# Mutating a minibinder against a DUF6966 protein

The target is a DUF6966 domain-containing protein from Microbacteriaceae.

Target sequence: MSIDAALLEIRAATDEVRTVARATGDSSRLGTAAWLDTRFAEISNVPELRAAARDALHLWGGMGSFSDVGSAEAHHAVERLRLALRRALSWRLVLD

Starting binder: ERRLRITFPADAEIEVSAGVEVERIVVANGRATVDLIVKEPEQWVALRDKDGSIYPPYLSADPSVPLSSSVEGGLRATITDV

A model of the two together, with the target as the first chain:
């Protein structure tokens, strides 16, 4: 998987989070989506991608955190993002 | 523009998006109080606790948009209109 493919999926998952959050009035996840846009805005190499992904995974760090959502659509979006971030930390990204 | 006040534990870190201006900071009794001016929609203020967990609540200059209330995870923070 290339760096461009990894970024595309992270940005697509972020867009899905934003779409669901707007539809449900979830201002916390809207803030998260806006922060993610900033964090991944100018990634140009693997070390930068991995640093951003590692930082973003802190969103899952606490009780009542980003992943504590009340709908199947929100859960899908959050888990899509989590998977995309974990892929960016994979050694397979560097080899592919 | 919208004037907000955020309070949070003083051992946490704060970062703001480009459309948010920090007006003043007061630290007392282990708490920080920060006055913010939000100039645009789709802004955030990101709080990072001492354990590294991050909580980036959504902000908007539009006063009809509700504020994220209080506690995110274990972090005791509040955001109010001033």
């Amino acid at each position: 998987m290339s760096i461009d493919a990894a970024l595309l999926e992270i940005r697509a998952a972020t867009d899905e989070v934003r779409t669901v959050a707007r539809a449900t009035g979830d201002s916390s996840r809207l803030g998260t989506a806006a922060w993610l846009d900033t964090r991944f805005a100018e990634i140009s190499n693997v070390p930068e991608l991995r640093a951003a992904a590692r930082d973003a995974l802190h969103l899952w760090g606490g009780m009542g955190s980003f992943s504590d959502v009340g709908s199947a659509e929100a859960h899908h979006a959050v888990e899509r993002l989590r998977l995309a971030l974990r892929r960016a930390l994979s050694w397979r990204l560097v080899l592919d | 523009e919208r004037r907000l006040r955020i309070t949070f534990p003083a051992d946490a870190e704060i970062e703001v998006s480009a459309g948010v201006e920090v007006e003043r900071i007061v630290v007392a009794n282990g708490r920080a109080t920060v006055d913010l001016i939000v100039k645009e929609p789709e802004q955030w203020v990101a709080l990072r606790d001492k354990d590294g967990s991050i909580y980036p609540p959504y902000l908007s200059a539009d006063p009809s948009v509700p504020l994220s209330s209080s506690v995110e995870g274990g972090l005791r923070a509040t955001i109010t209109d001033v």

Every statement about binding is a prediction from a modeled interface, with structures and outcomes alike computed rather than measured.

## The binder strand along the target helices

Round 1 makes Y58A/E72T in the starting design, the first incumbent, and the variant is predicted to bind more weakly. Binder Tyr58 lies against Ser27, Leu30 and Gly31 of a target helix, while binder Glu72 grazes Met63 and Gly64 in a target loop. Alanine removes the ring and threonine removes a charge, but the variant cannot be placed reliably, so the cost of each is unknown.

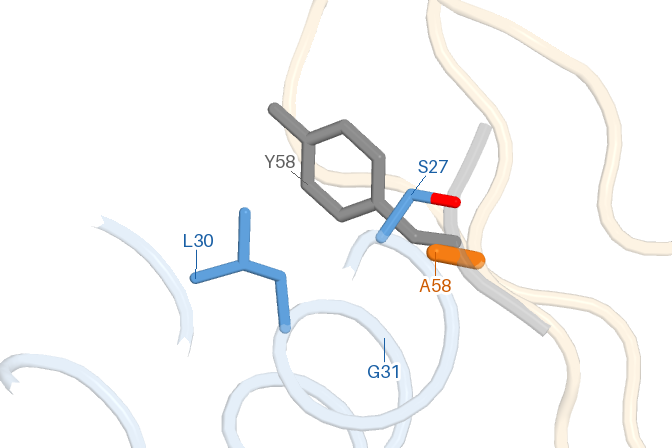
Y58A beside target Ser27, Leu30 and Gly31, with the old side chain gray, the new one orange and the target residues blue. Here and below, any dashes link polar atoms that lie close in one sampled model; the description keeps to bonds found in a majority of the models.

Round 2 tries S53N/L67I, which is also predicted to bind more weakly. Binder Ser53 rests on target Gly61, and binder Leu67, in a loop, has no lasting target contact. One mutation lengthens a polar side chain and the other moves a hydrophobic branch closer to the backbone. With the new pose uncertain, the contacts do not explain the loss.

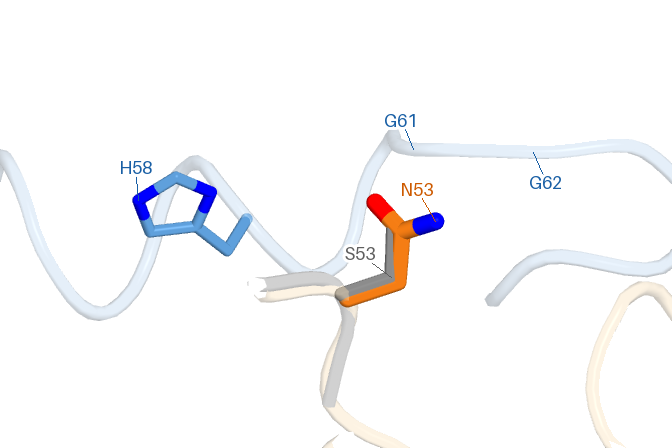
S53N near target His58, Gly61 and Gly62.

In round 3, G52L/S53V/Y55N/E72T is predicted to bind far more weakly. Apart from binder Ser53 on target Gly61, the replaced residues only skim the target, at His58 and along the loop from Gly62 to Gly64. Leucine allows fewer backbone shapes than glycine and may strain the binder strand, though no dependable pose emerges to support this.

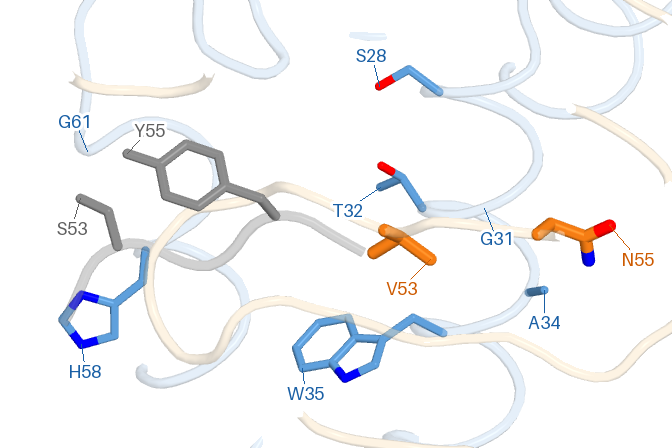
S53V/Y55N laid onto the incumbent's pose, with target residues including Trp35, His58 and Gly61.

Round 4 brings S53R/Y55G/P57E/Y58I, and predicted binding is much weaker. All four lie on the binder strand that runs from target Gly61 across to target Ser27, Leu30 and Gly31. Removing two rings and a proline while adding a glycine could loosen that strand and reduce its packing surface. The new contacts are unresolved.

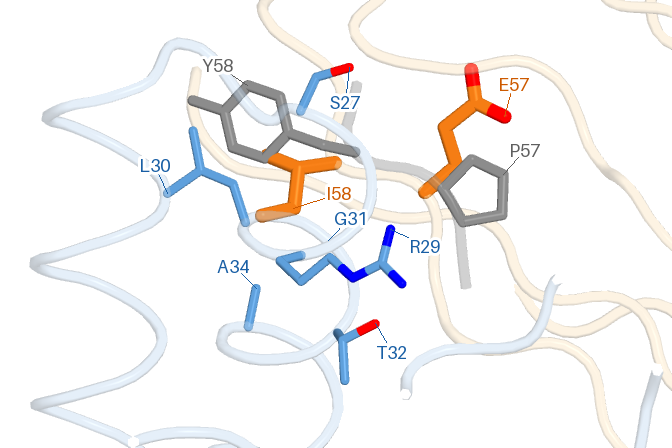
Y58I and P57E overlaid on the incumbent's pose, near target Ser27, Leu30, Gly31 and Ala34.

With E40D/I54T/Y58F/S68R, the round 5 variant is predicted to bind far more weakly. Binder Ile54 normally nestles among target Trp35, His58 and Leu59, a largely hydrophobic patch that probably suits a smaller, polar threonine poorly. The binder also loses the Ser68 side chain, at a position that hydrogen-bonds to target Ser27, and the Tyr58 hydroxyl; its Glu40 has no regular partner. The variant has no reliable placement, and no single mutation can be blamed.

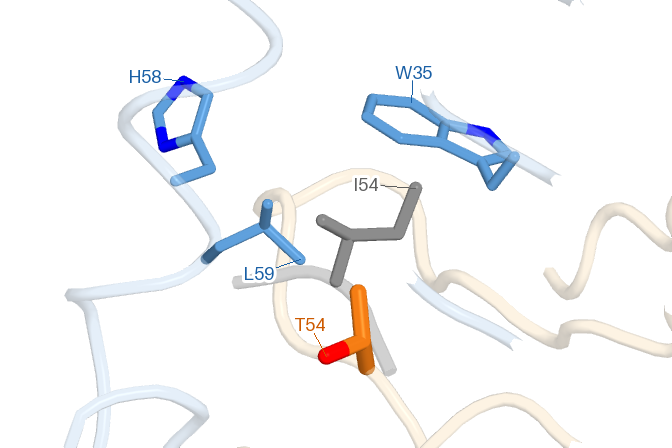
I54T set on the incumbent's pose among target Trp35, His58 and Leu59.

Round 6 tests I54L/P56S/P57H/E72H, and the design is predicted to bind more weakly. Binder Pro56 fits against target Gly31, Thr32, Trp35 and Leu59, sharing the last two with binder Ile54, whereas binder Pro57 and Glu72 make only glancing contact. Serine gives up the compact nonpolar ring and leucine reshapes the neighboring packing, a plausible cost that the uncertain pose cannot confirm.

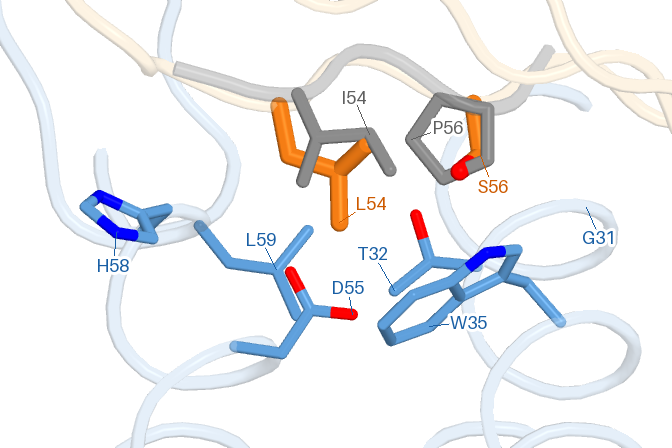
P56S and I54L with target Gly31, Thr32, Trp35, His58 and Leu59.

## The neighboring strand and the interface edges

Round 7 introduces E42Q/W44V/G52Y/S53F, which is predicted to bind much more weakly. In the incumbent, binder Glu42 forms a salt bridge with target Arg22, and binder Trp44 covers target Ala34, Trp35 and Thr38, hydrogen-bonding to the last. Glutamine lacks the charge, and valine lacks the broad ring and its donor. Two new aromatics might also crowd target His58 and Gly61, but the model yields no trustworthy arrangement.

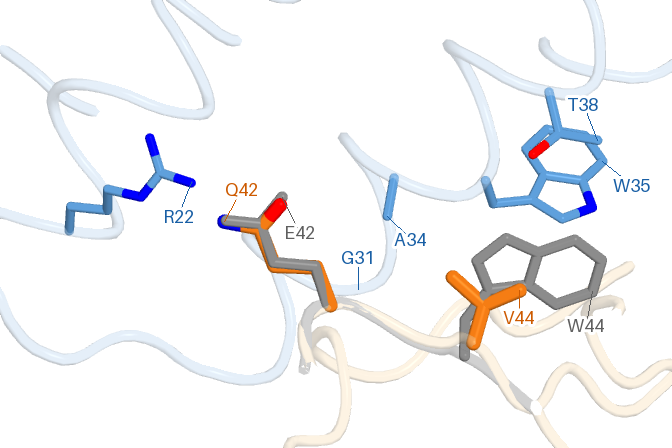
W44V and E42Q placed on the incumbent's pose, with target Arg22, Ala34, Trp35 and Thr38.

For R48K/S53Y/I54Y/E72D in round 8, the prediction is again far weaker binding. Binder Arg48 pairs with target Asp55, and lysine keeps the charge with less reach and fewer hydrogen-bond donors. The tyrosines may be too bulky where binder Ser53 and Ile54 meet the target. Both ideas are inferences from the old contacts, since the new ones are undetermined.

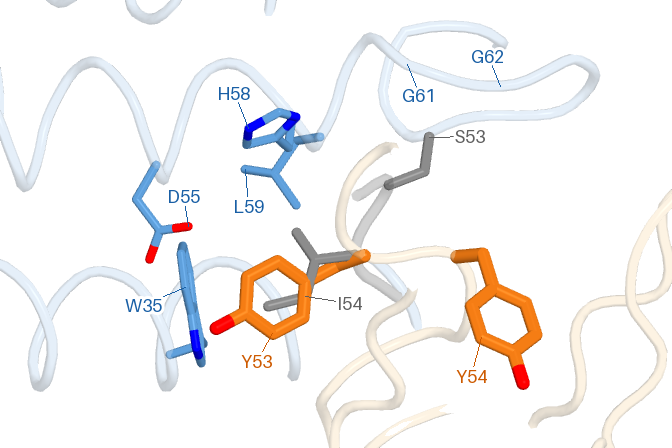
S53Y/I54Y superimposed on the incumbent's pose beside target Trp35, His58, Leu59 and Gly61.

Round 9 makes G52N/Y58E, and this pair is predicted to bind far more weakly. Binder Gly52 only brushes target His58, but asparagine may restrict the backbone there. Glutamate would bring a charge to the spot where binder Tyr58 covers target Leu30 and Gly31, which offer no countercharge. No convincing pose results, and the starting design remains the incumbent.

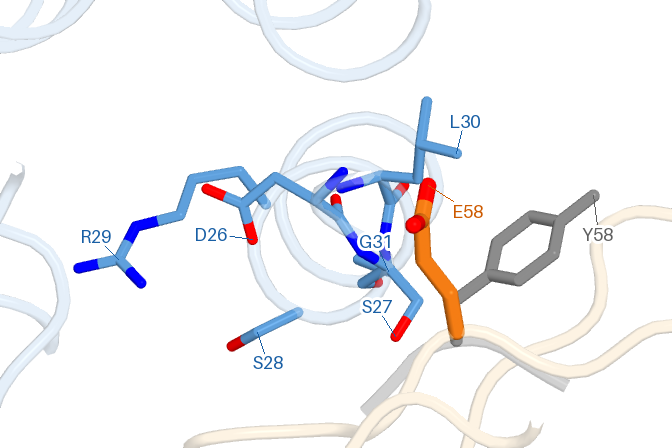
Y58E laid onto the incumbent's pose along target Asp26 through Gly31.

Round 10 makes E13K/S53N/P57L/E72T, and the variant is predicted to bind far more tightly. The mutated sites themselves change little: binder Asn53 rests on target Gly61 as serine did, and binder Leu57 skims target Gly31 as proline did. Binder Lys13 has no stable contact, like the glutamate before it, and binder Thr72 gives up a faint touch on the target loop.

The gains appear elsewhere. Binder Ile54 adds a backbone-to-backbone hydrogen bond with target His58 and packing against target Asp55, while binder Glu15 forms a salt bridge with target Arg39. This suggests a better-seated strand, although no one mutation can take the credit. All four carry forward in the new incumbent.

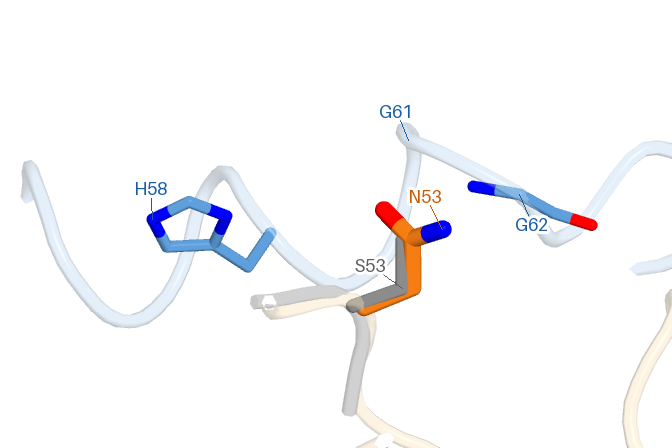
S53N alongside target His58, Gly61 and Gly62.

## Around target Trp35 and the nearby loop

In round 11, W44V/I54V is predicted to bind far more weakly than the new incumbent. Binder Trp44 and Ile54 both press on target Trp35, and between them also cover target Ala34, Thr38, Asp55, His58 and Leu59. The valines are still hydrophobic but smaller, and the variant finds no well-defined position, so side-chain volume probably matters at one or both sites.

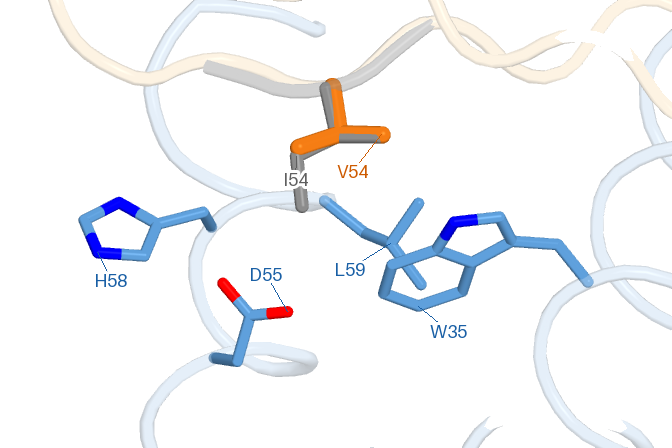
I54V overlaid on the incumbent's pose with target Trp35, Asp55, His58 and Leu59.

Round 12 tries A46I/G73R, with much weaker binding predicted. Binder Ile46 packs against target Trp35, which alanine hardly reached, and binder Arg73 makes a salt bridge with target Asp68, where glycine only grazed target Met63. However, binder Pro56 loses its packing on target Trp35, and the bridge from binder Glu15 to target Arg39 breaks. The added bulk may win local contacts by disturbing the wider fit.

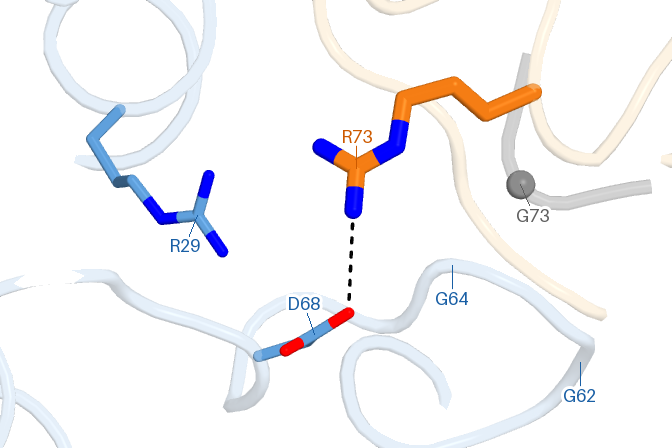
G73R with target Arg29, Gly62, Gly64 and Asp68.

The round 13 variant, P56F/V71I, is predicted to bind far more weakly. Binder Pro56 sits close to the target helix at Gly31, Thr32 and Trp35, where a phenyl ring may simply not fit. Binder Val71 lies in a loop with no persistent target contact. The variant's own placement is unclear.

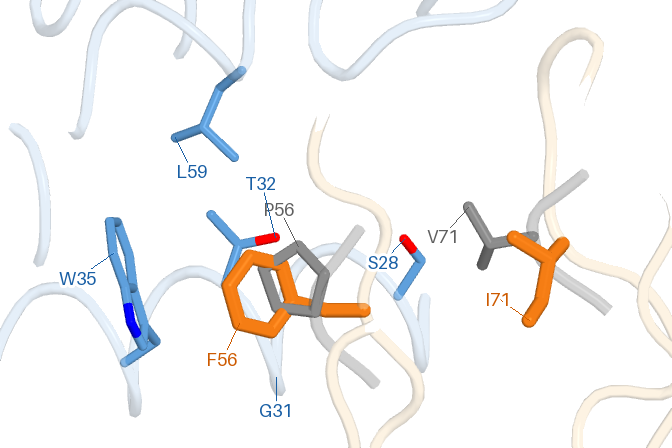
P56F/V71I with target Gly31, Thr32, Trp35 and Leu59.

Round 14 tests Y55F/V71I, which is predicted to bind about as tightly as the incumbent and is not kept. Binder Tyr55 lightly touches target Gly62 and Met63, whereas neither Phe55 nor Ile71 of the binder holds a contact. The tyrosine hydroxyl thus looks dispensable. Because V71I is tolerated here, P56F becomes the likelier cause of the previous round's loss.

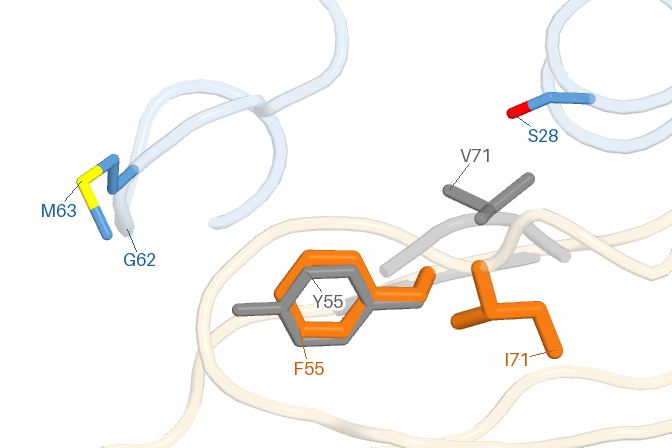
Y55F/V71I with target Ser28, Gly62 and Met63.

Round 15 combines W44Y/N53S/I54T/S68R, and the result is predicted to bind far more weakly. Tyrosine offers a smaller ring than binder Trp44 and puts its donor elsewhere relative to target Thr38, while threonine again makes binder position 54 polar. The binder also reverts to serine beside target Gly61 and gains a long cation at position 68, which now only brushes target Ser27. These effects cannot be separated, and the pose is unreliable.

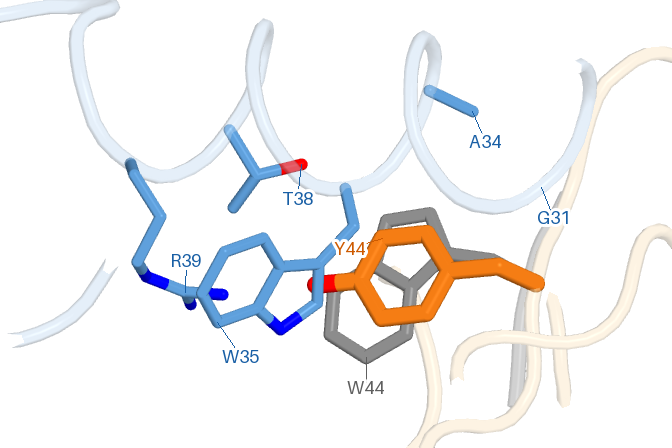
W44Y near target Ala34, Trp35, Thr38 and Arg39.

## The flanks at target Asp55 and Ser27

In round 16, R48N/N53F is predicted to bind more weakly. The short, neutral Asn48 of the binder loses the salt bridge to target Asp55, and binder Ile54 stops packing on that aspartate too. Binder Phe53 still lies on target Gly61. Losing the bridge is the likelier cause, even though removing binder Arg48 also relieves a close approach to the like charge of target Arg39.

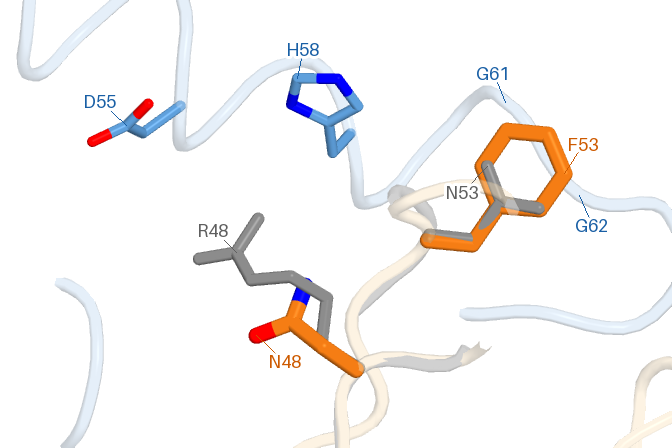
N53F and R48N with target Asp55, His58, Gly61 and Gly62.

Round 17 tries I25R/Y58A, which is predicted to bind more tightly. Binder position 25, in a loop, has no stable target contact before or after. Binder Ala58 gives up the tyrosine's contact with target Gly31, keeps target Ser27 and Leu30, and gains a backbone-to-backbone hydrogen bond with that serine. Binder Leu57 now packs on target Ser27 as well, while binder Glu15 loses its bridge to target Arg39 and binder Ile54 its packing on target Asp55.

The smaller side chain may let the strand approach the helix more closely. Yet Y58A was part of a loss in round 1, so any benefit seems to depend on the surrounding sequence, possibly including I25R. Both mutations join the incumbent.

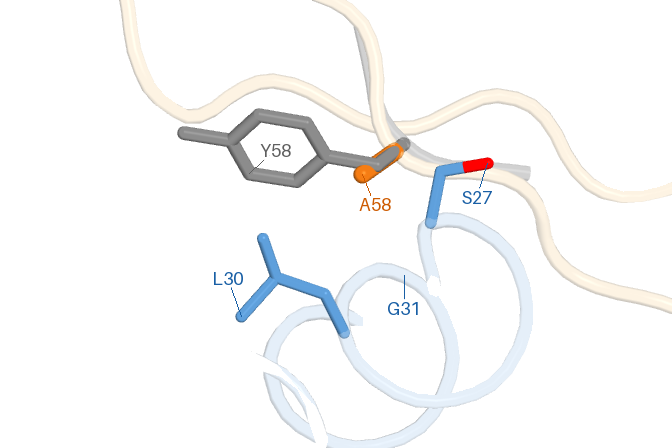
Y58A against target Ser27, Leu30 and Gly31.

Round 18 makes E15L/G52Q/Y55V/G73L, and predicted binding is far weaker, so the incumbent stands. The original residues only graze target Trp35, His58, Gly62 and Gly64, respectively, and the variant cannot be positioned with confidence. Such faint contacts do not explain the loss, though replacing two glycines may disfavor backbone shapes that the binder needs.

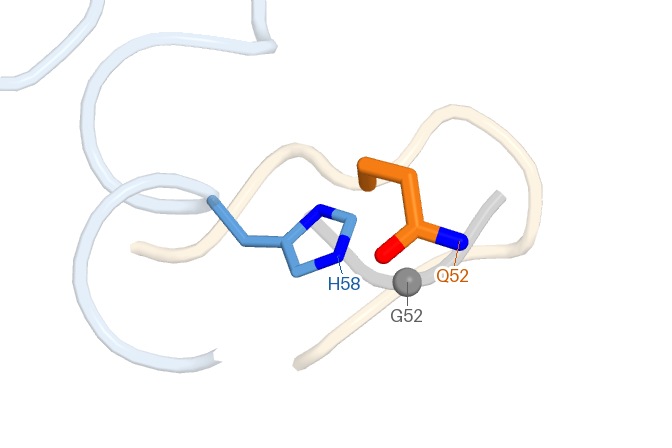
G52Q laid onto the incumbent's pose next to target His58.

## The interface as a whole

The best design is the round 17 incumbent, E13K/I25R/S53N/P57L/Y58A/E72T. It has a confidently modeled interface and is predicted to bind far more tightly than the starting design.

Final binder: ERRLRITFPADAKIEVSAGVEVERRVVANGRATVDLIVKEPEQWVALRDKDGNIYPLALSADPSVPLSSSVTGGLRATITDV

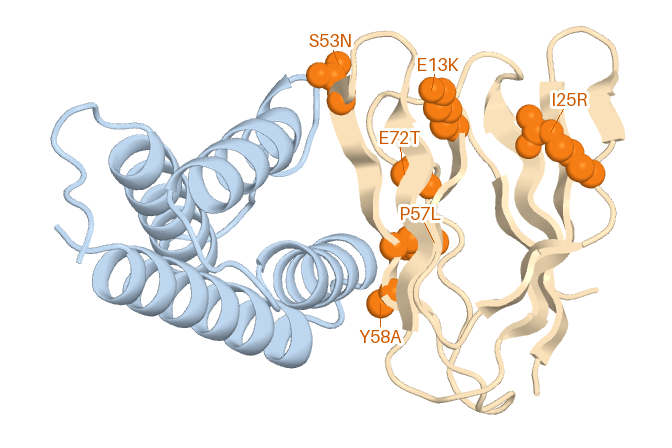
The final complex, with the target pale blue, the binder pale orange and the side chains that differ from the start as orange spheres.

The predictions favor a closely fitted hydrophobic center around target Trp35. The binder supplies a broad aromatic at Trp44, which also hydrogen-bonds to target Thr38, a branched aliphatic at Ile54 and a compact ring at Pro56. Beside this center, they favor the long, positive Arg48 of the binder opposite target Asp55.

They also favor a strand held by backbone hydrogen bonds at two points, from binder Ile54 to target His58 and from binder Ala58 to target Ser27. In this sequence a small residue suits binder position 58, with binder Leu57 packing on target Ser27 and binder Asn53 on target Gly61.

The changes to avoid, as inferred from mutations made in groups, are shrinking binder Trp44 or Ile54, making position 54 polar, replacing Pro56 and removing the charge of Arg48. Every variant that replaces binder Gly52 or Gly73 is also predicted to bind far more weakly. Added contacts are not enough in themselves, and appear to help only when the central packing survives.